The target was small ribosomal subunit protein bS6m from Pezizomycotina.

Target sequence: MLYELIAVVRPGNVTDVKEIAKTVGSTILRNGGVIRGLANWGVFSLPKPVSVRQMKHHHGHYFVVRYDASAKLHNEVRDFMRLEPRMIRAAHVKLGDGKLETLSRFGAPNWRAEGGEA

Starting minibinder: DDDDEGERRWARYMKLFVRWRLRLEAALARDRSEEVAERETERFRRYVERNGLPAFLTPPFAVVARELLQ

In silico complex, binder last:
């Protein structure tokens, strides 16, 4: 089944995003999933400030993973995101059976923090 | 963090964003042009505005559109 994770990580240190994306990617591949794309959107605003561990965030670093997985693997990804303390928000979207135009080019992530709302 | 309504609204905004991104991807698959990317981005911006959705959705959509042209 084709899924998409939209993840929002605390801003200010791109290493946090890289580490989290690496762990998610490794989890997917190690458990028989397929990664269709990994995208680094950059730092953007949130609709409302979100407090995480007594720290209020107005912005977050967005990255996106599009992947094929079993329902079990998808739930493992959900569990990891729920437990990751550097995570502000995560959305999990089911895209379908993977027949749509999945030839979109994601390429290697660009780790610059650009395109944010200022 | 126990703002469950805020988290549900956040997830709903992202599901909507993904649906519009899939439309954009399909349009660019048929005609990979700057004109199509601009058209779909403007359609999304107007949809966000017309439906009273948060403006934060528009800047990342424009970034995605530019990336898909590459």
């Amino acid at each position: 089944m084709l899924y998409e994770l939209i993840a929002v990580v605390r801003p200010g240190n791109v290493t946090d995003v890289k580490e989290i994306a690496k762990t998610v990617g490794s989890t997917i591949l190690r458990n028989g999933g397929v990664i269709r794309g990994l995208a680094n959107w950059g730092v953007f605003s949130l609709p409302k400030p979100v407090s995480v561990r007594q720290m209020k965030h107005h912005h977050g670093h967005y990255f996106v993973v599009r992947y094929d997985a079993s329902a079990k693997l998808h739930n493992e990804v959900r569990d990891f995101m729920r437990l990751e303390p550097r995570m502000i928000r995560a959305a999990h979207v089911k895209l379908g059976d993977g027949k749509l135009e999945t030839l979109s080019r994601f390429g290697a992530p660009n780790w610059r923090a650009e395109g944010g709302e200022a | 963090d126990d703002d469950d309504e805020g988290e549900r609204r956040w997830a709903r905004y992202m599901k909507l964003f993904v649906r519009w991104r899939l439309r954009l991807e399909a349009a660019l698959a048929r005609d990979r042009s700057e004109e199509v990317a601009e058209r779909e981005t403007e359609r999304f911006r107007r949809y966000v505005e017309r439906n009273g959705l948060p403006a934060f959705l528009t800047p990342p959509f424009a970034v995605v559109a530019r990336e898909l042209l590459q």

All structures and binding outcomes described here were computed predictions, not measurements.

## Round 1: P54->L

The binder's P54 sat in a loop and rested against P47 of the target. With the swap P54->L, predicted affinity decreased sharply, and the starting design remained the parent. The leucine found no lasting partner, the binder shifted, and its Y13 also lost contact with target P47. Proline restricts the backbone, so it may have held the loop in a shape that let both binder residues reach that spot.

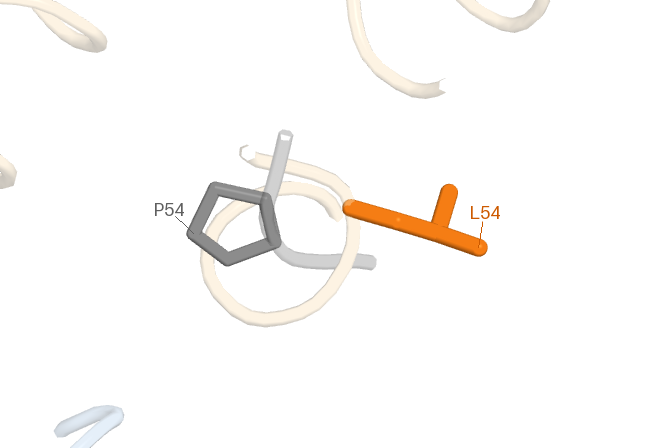
P54->L, with the old binder laid onto the new pose, the old side chain gray and the new one orange; target residues, blue in these close-ups, are too distant to appear here. The close-ups each come from a single predicted structure, whose polar contacts are dashed; the discussion ignores those that don't recur across predictions.

## Round 2: F56->E

In helix 3 of the binder, F56 lay across the target's S45, L46 and P47. The F56->E variant ranked lower than the parent and was dropped. Glutamate only grazed target F44 and S45, and in the shifted pose binder Y13 and P54 left target P47, while binder V63 left target F44. New contacts elsewhere, including a hydrogen bond from binder W10 to target Y62, apparently did not compensate. This largely nonpolar patch probably suited an aromatic ring better than a charge that prefers water.

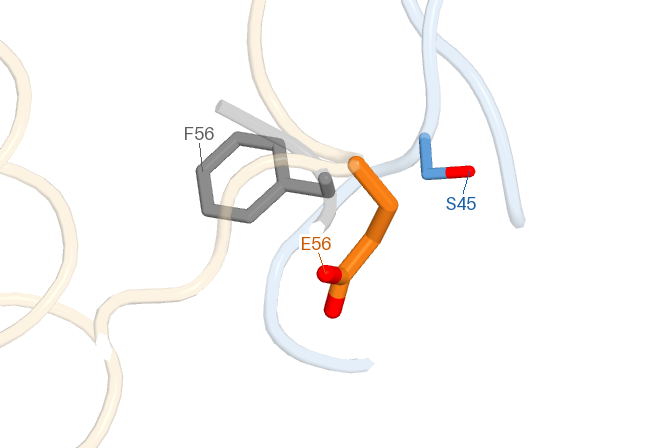
F56->E beside target S45, with the old binder laid onto the new pose.

## Round 3: R21->K

R21, in binder helix 1, formed a salt bridge with target E4 but also lay near the positive charge of target R66. The predicted effect of R21->K was positive, and the variant became the parent. Lysine kept the salt bridge and added packing against target W41, although it too was close to R66. Its slimmer end may have fitted this site more easily than arginine's broad guanidinium group, letting its carbon chain meet the tryptophan ring.

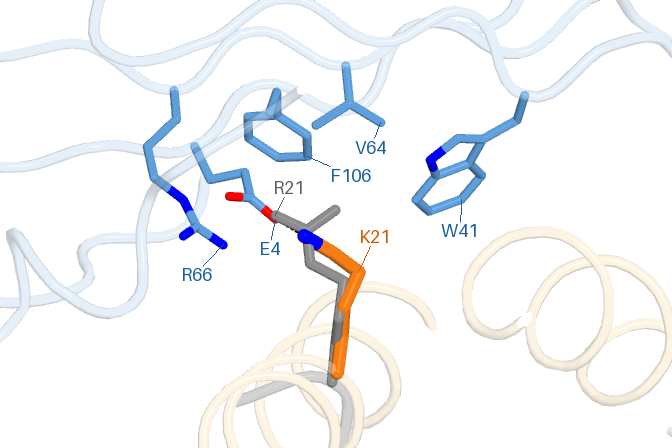
R21->K among target E4, W41, V64, R66 and F106.

## Round 4: E25->G

One turn further along helix 1, the binder's E25 made a salt bridge with target R66. Predicted binding was greatly reduced by E25->G, so the glutamate stayed. The variant could not be placed reliably on the target, leaving no new contacts to interpret. Glycine removed the negative charge that had paired with R66, and its flexible backbone also tends to destabilize helices. Either effect could have contributed.

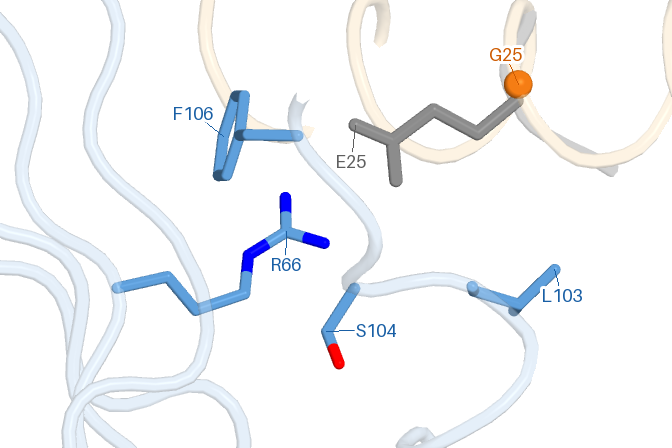
E25->G near target R66, L103, S104 and F106, with the variant laid onto the parent's pose.

## Round 5: P60->M

In the parent, P60 of helix 3 touched the target's F44. Predicted affinity increased with P60->M, and the swap was carried forward alongside K21. Methionine reached target W41 and Y62 as well as F44. Binder W10, M14 and F56 also gained contacts with Y62, although binder V18 lost target E4 and binder P59 lost target F44. A long, flexible, nonpolar side chain probably filled the space among these aromatic rings better than proline's compact ring could.

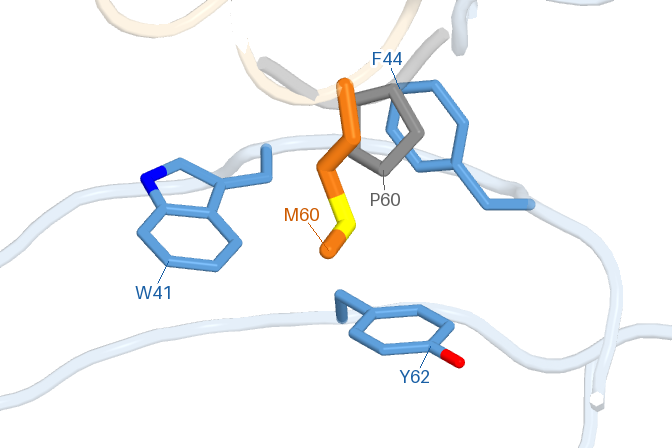
P60->M with target W41, F44 and Y62.

## Round 6: L68->E

Near the end of helix 3, binder L68 made only glancing contact with target R105. L68->E left predicted binding essentially unchanged and was not kept. The binder was modelled in a different pose, with the glutamate holding no consistent contact. Placing an acid in the neighborhood of a target arginine was evidently not enough to create a salt bridge.

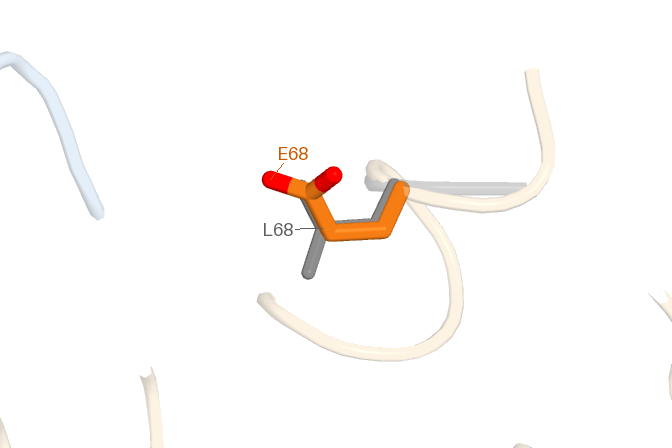
L68->E, with the old binder laid onto the new pose and no target residue near enough to draw.

## Round 7: L22->F

The binder's L22, in helix 1, leaned on L100 in a target loop. L22->F was predicted to be harmful, and the parent kept its leucine. The phenylalanine met target F106 instead, and the pose shifted. Both side chains are hydrophobic, so the difficulty was probably one of shape: a larger, rigid ring may not have fitted where leucine did.

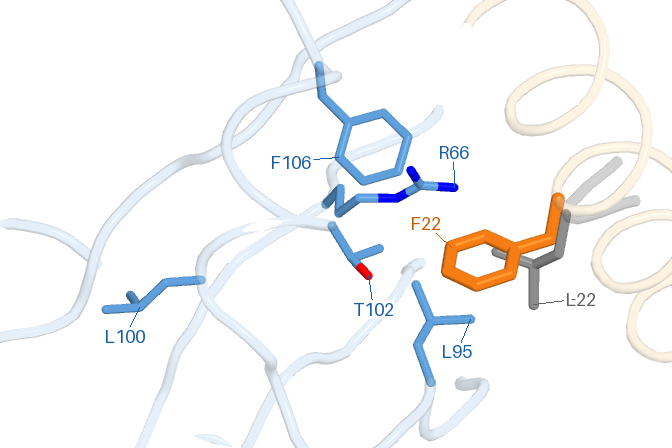
L22->F among target R66, L95, L100, T102 and F106.

## Round 8: W10->F

W10, in binder helix 1, touched target I6, V8, P47, R89, A90 and A91 and formed a hydrogen bond with Y62. The W10->F variant ranked higher and became the parent, now carrying F10, K21 and M60. Phenylalanine gave up I6 and the hydrogen bond, but it packed against Y62 and retained the other partners. As the pose adjusted, binder D3 gained a salt bridge with target R89, and binder F56 gained contact with target L46. The smaller ring may have let the binder settle more comfortably while still filling the pocket.

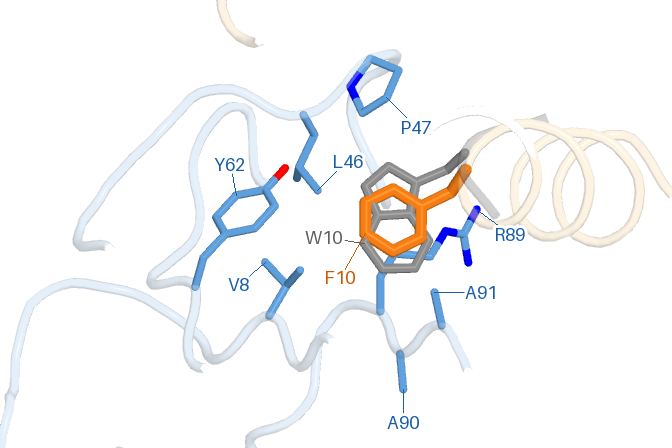
W10->F surrounded by target V8, L46, P47, Y62, R89, A90 and A91.

## Round 9: R9->E

R9, in helix 1, had no stable contact with the target in this parent. Reversing its charge with R9->E had a neutral predicted effect, and the swap was set aside. The glutamate did form a salt bridge with target K48 in a shifted pose. Ion pairs exposed to water often contribute little, because both charges are already well solvated, and that may have been the case here.

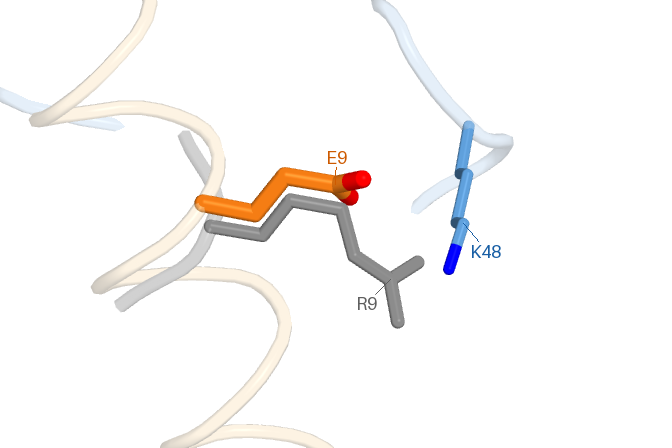
R9->E beside target K48.

## Round 10: K15->N

The binder's K15, also in helix 1, lay against target V93. The K15->N variant ranked about level with the parent, which was retained. Asparagine touched the same valine, and binder V63 picked up a contact with target W41. The contact at position 15 seemed to need neither lysine's length nor its charge.

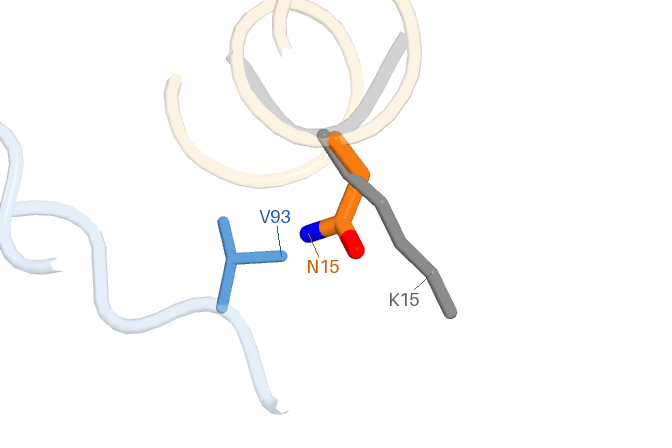
K15->N beside target V93.

## Round 11: F10->E

Binder F10 occupied the pocket lined by target V8, P47, Y62, R89, A90 and A91. The predicted effect of F10->E was strongly negative, so phenylalanine stayed. Glutamate kept only R89 as a partner, forming a salt bridge with it. The pose shifted, and the binder also lost the contacts of its D3, M14 and F56 with target R89, Y62 and S45, respectively. Pairing with a charge at the pocket apparently could not replace the burial of a nonpolar ring within it.

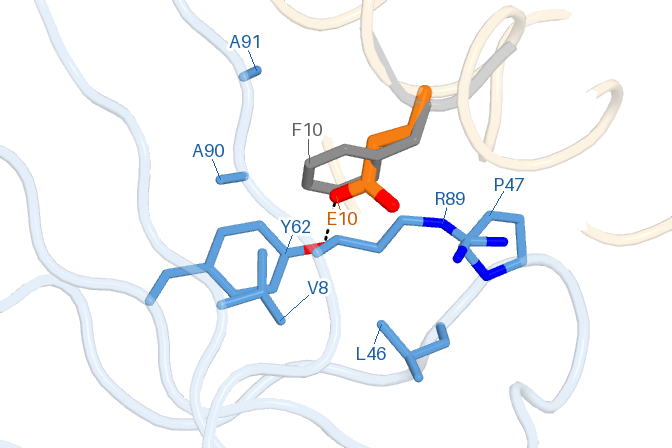
F10->E with target V8, L46, P47, Y62, R89, A90 and A91.

## Round 12: L28->W

Late in helix 1, binder L28 had no regular partner on the target. L28->W was predicted to be harmless but offered no gain, and it was not adopted. Although the pose shifted, the tryptophan likewise made no lasting contact. Extra hydrophobic surface probably had little to offer at a position outside the interface.

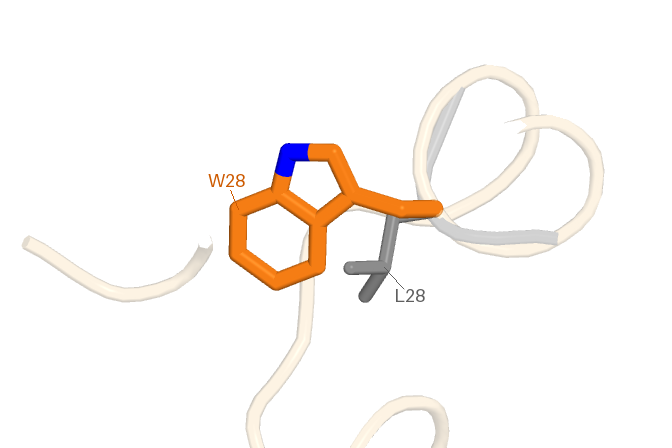
L28->W, with the old binder laid onto the new pose and no target residue within drawing range.

## Round 13: G6->Q

G6, early in binder helix 1, only brushed target R89. Predicted affinity stayed about the same with G6->Q, leaving the parent in place. In a shifted pose, the glutamine reached target K48. Glutamine generally suits a helix better than glycine does, but neither that nor the new contact registered as a benefit, perhaps because the site lay at the rim of the interface.

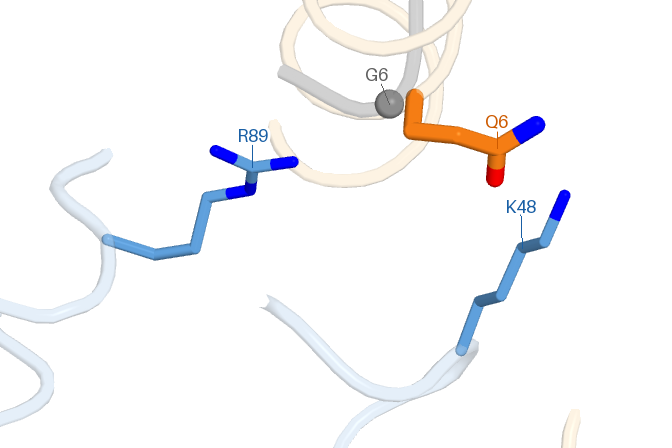
G6->Q near target K48 and R89.

## Round 14: V63->R

In helix 3, the binder's V63 rested on target F44. The V63->R variant ranked much like the parent and was not taken forward. With some movement of the binder, arginine kept the F44 contact and added a hydrogen bond to the backbone of target W41 and a salt bridge with target E114. The cost of ordering a long side chain and stripping water from it may have offset these additions.

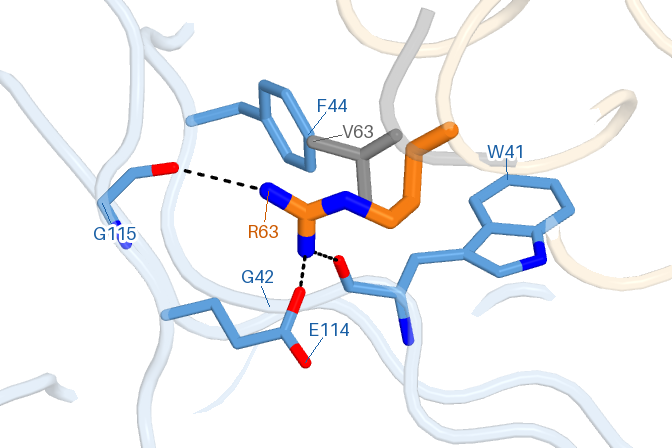
V63->R with target W41, G42, F44, E114 and G115.

## Round 15: R32->P

R32 lay in the binder loop after helix 1 and did not consistently touch the target. Predicted binding was effectively unchanged by R32->P, so arginine remained. Proline found no partner either. The pose shifted, separating binder D3 from target R89 and binder M14 from target Y62, which suggested that neither contact was indispensable.

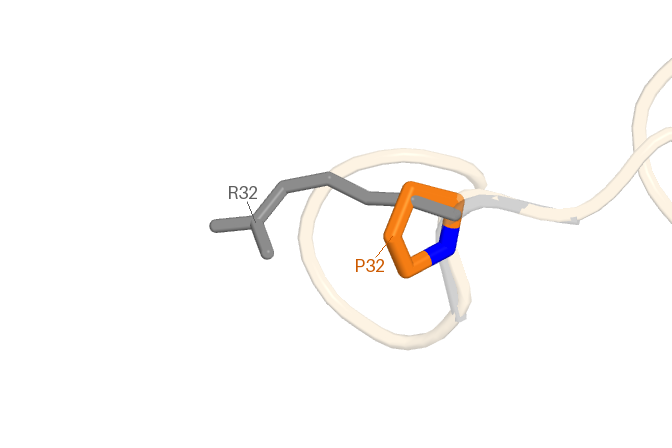
R32->P, with the old binder laid onto the new pose and no target residue close enough to show.

## Round 16: D3->E

At the start of helix 1, binder D3 formed a salt bridge with target R89. Lengthening the side chain with D3->E was predicted to be neither helpful nor harmful, and the parent stood. Glutamate made the same bridge in a shifted pose. The flexible arginine could probably accommodate an acid of either length.

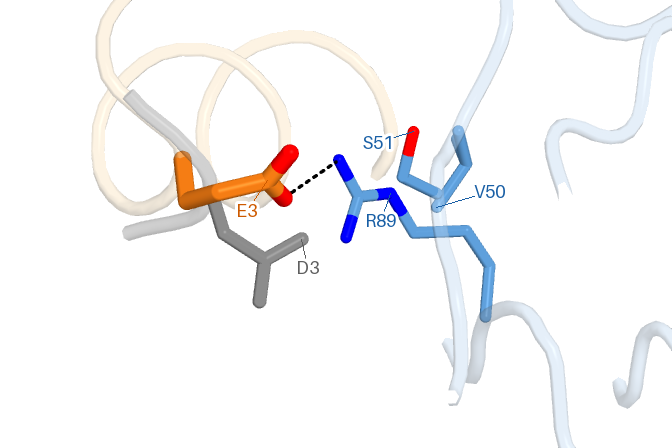
D3->E near target V50, S51 and R89.

## Round 17: A26->G

The binder's A26, in helix 1, made no persistent contact with the target. After A26->G, predicted affinity was about the same, and the swap was left out. The pose moved, but glycine also stayed clear of the target. Tolerance of glycine here hinted that the large loss at neighboring position 25 owed more to the missing salt bridge than to a loosened helix.

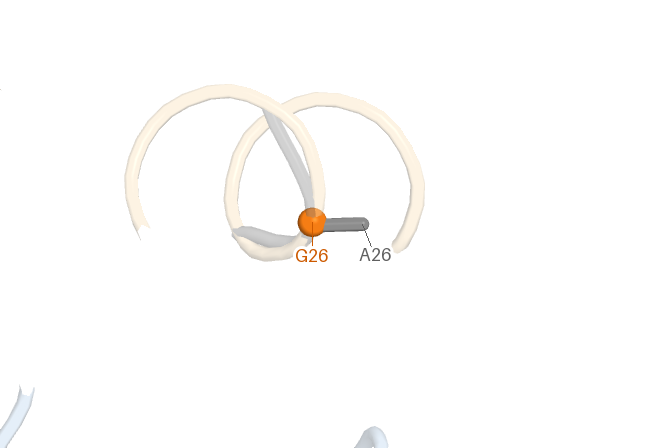
A26->G, with the old binder laid onto the new pose and no target residue near enough to appear.

## Round 18: F10->V

The parent's F10 still sat among target V8, P47, Y62, R89, A90 and A91. The F10->V variant ranked far lower and was discarded. In the shifted pose, valine lay outside that pocket, against target D79, R82 and L83, while binder M14, V18 and P54 lost target Y62, I6 and P47, respectively. Being nonpolar was apparently not sufficient at this position. Valine was probably too short to fill the pocket, and its branching near the backbone is also less suited to a helix.

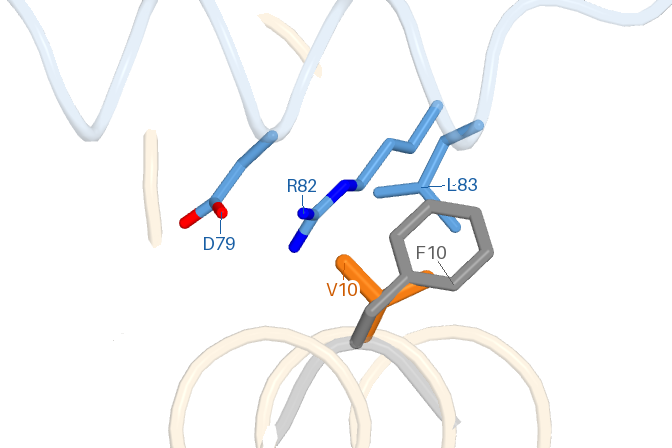
F10->V with target D79, R82 and L83, the old binder laid onto the new pose.

## The best design and what the predictions favored

The best design was the parent established in round 8, which carried W10->F/R21->K/P60->M. It ranked far higher than the starting design, and its interface was predicted with confidence.

Final minibinder: DDDDEGERRFARYMKLFVRWKLRLEAALARDRSEEVAERETERFRRYVERNGLPAFLTPMFAVVARELLQ

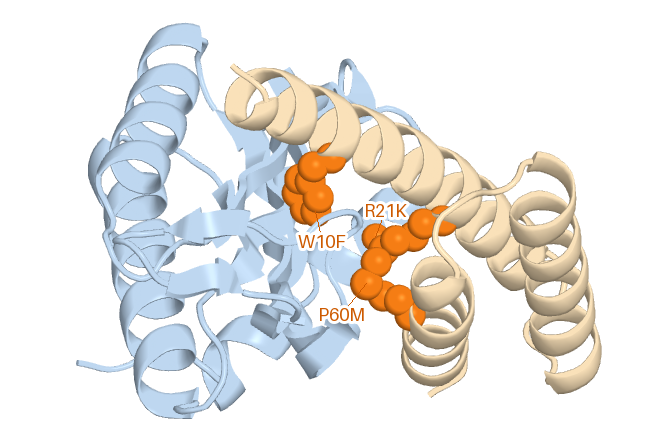
The whole final complex, with the target pale blue, the binder pale orange and the side chains that differ from the start shown as orange spheres.

The predictions favored a binder that covered the target's nonpolar surface with side chains of well-matched size. Binder position 10 called for an aromatic ring in the pocket around target V8, Y62 and A91, with phenylalanine ahead of tryptophan. Methionine at position 60 suited the target's aromatic cluster of W41, F44 and Y62, while binder F56 and P54 covered the region around target P47. Leucine was preferred to phenylalanine at position 22. Binder Y13, M14, F17, V18 and V64 added further packing, although none was varied.

Among the charged positions, the predictions favored lysine over arginine at binder position 21, facing target E4, and glutamate at position 25, facing target R66. Extra salt bridges from positions 9 and 63 brought no predicted gain in affinity. The swaps to avoid were those that put an acid at position 10 or 56, shrank position 10 to valine, enlarged L22, replaced the loop proline at 54 or removed the side chain of E25.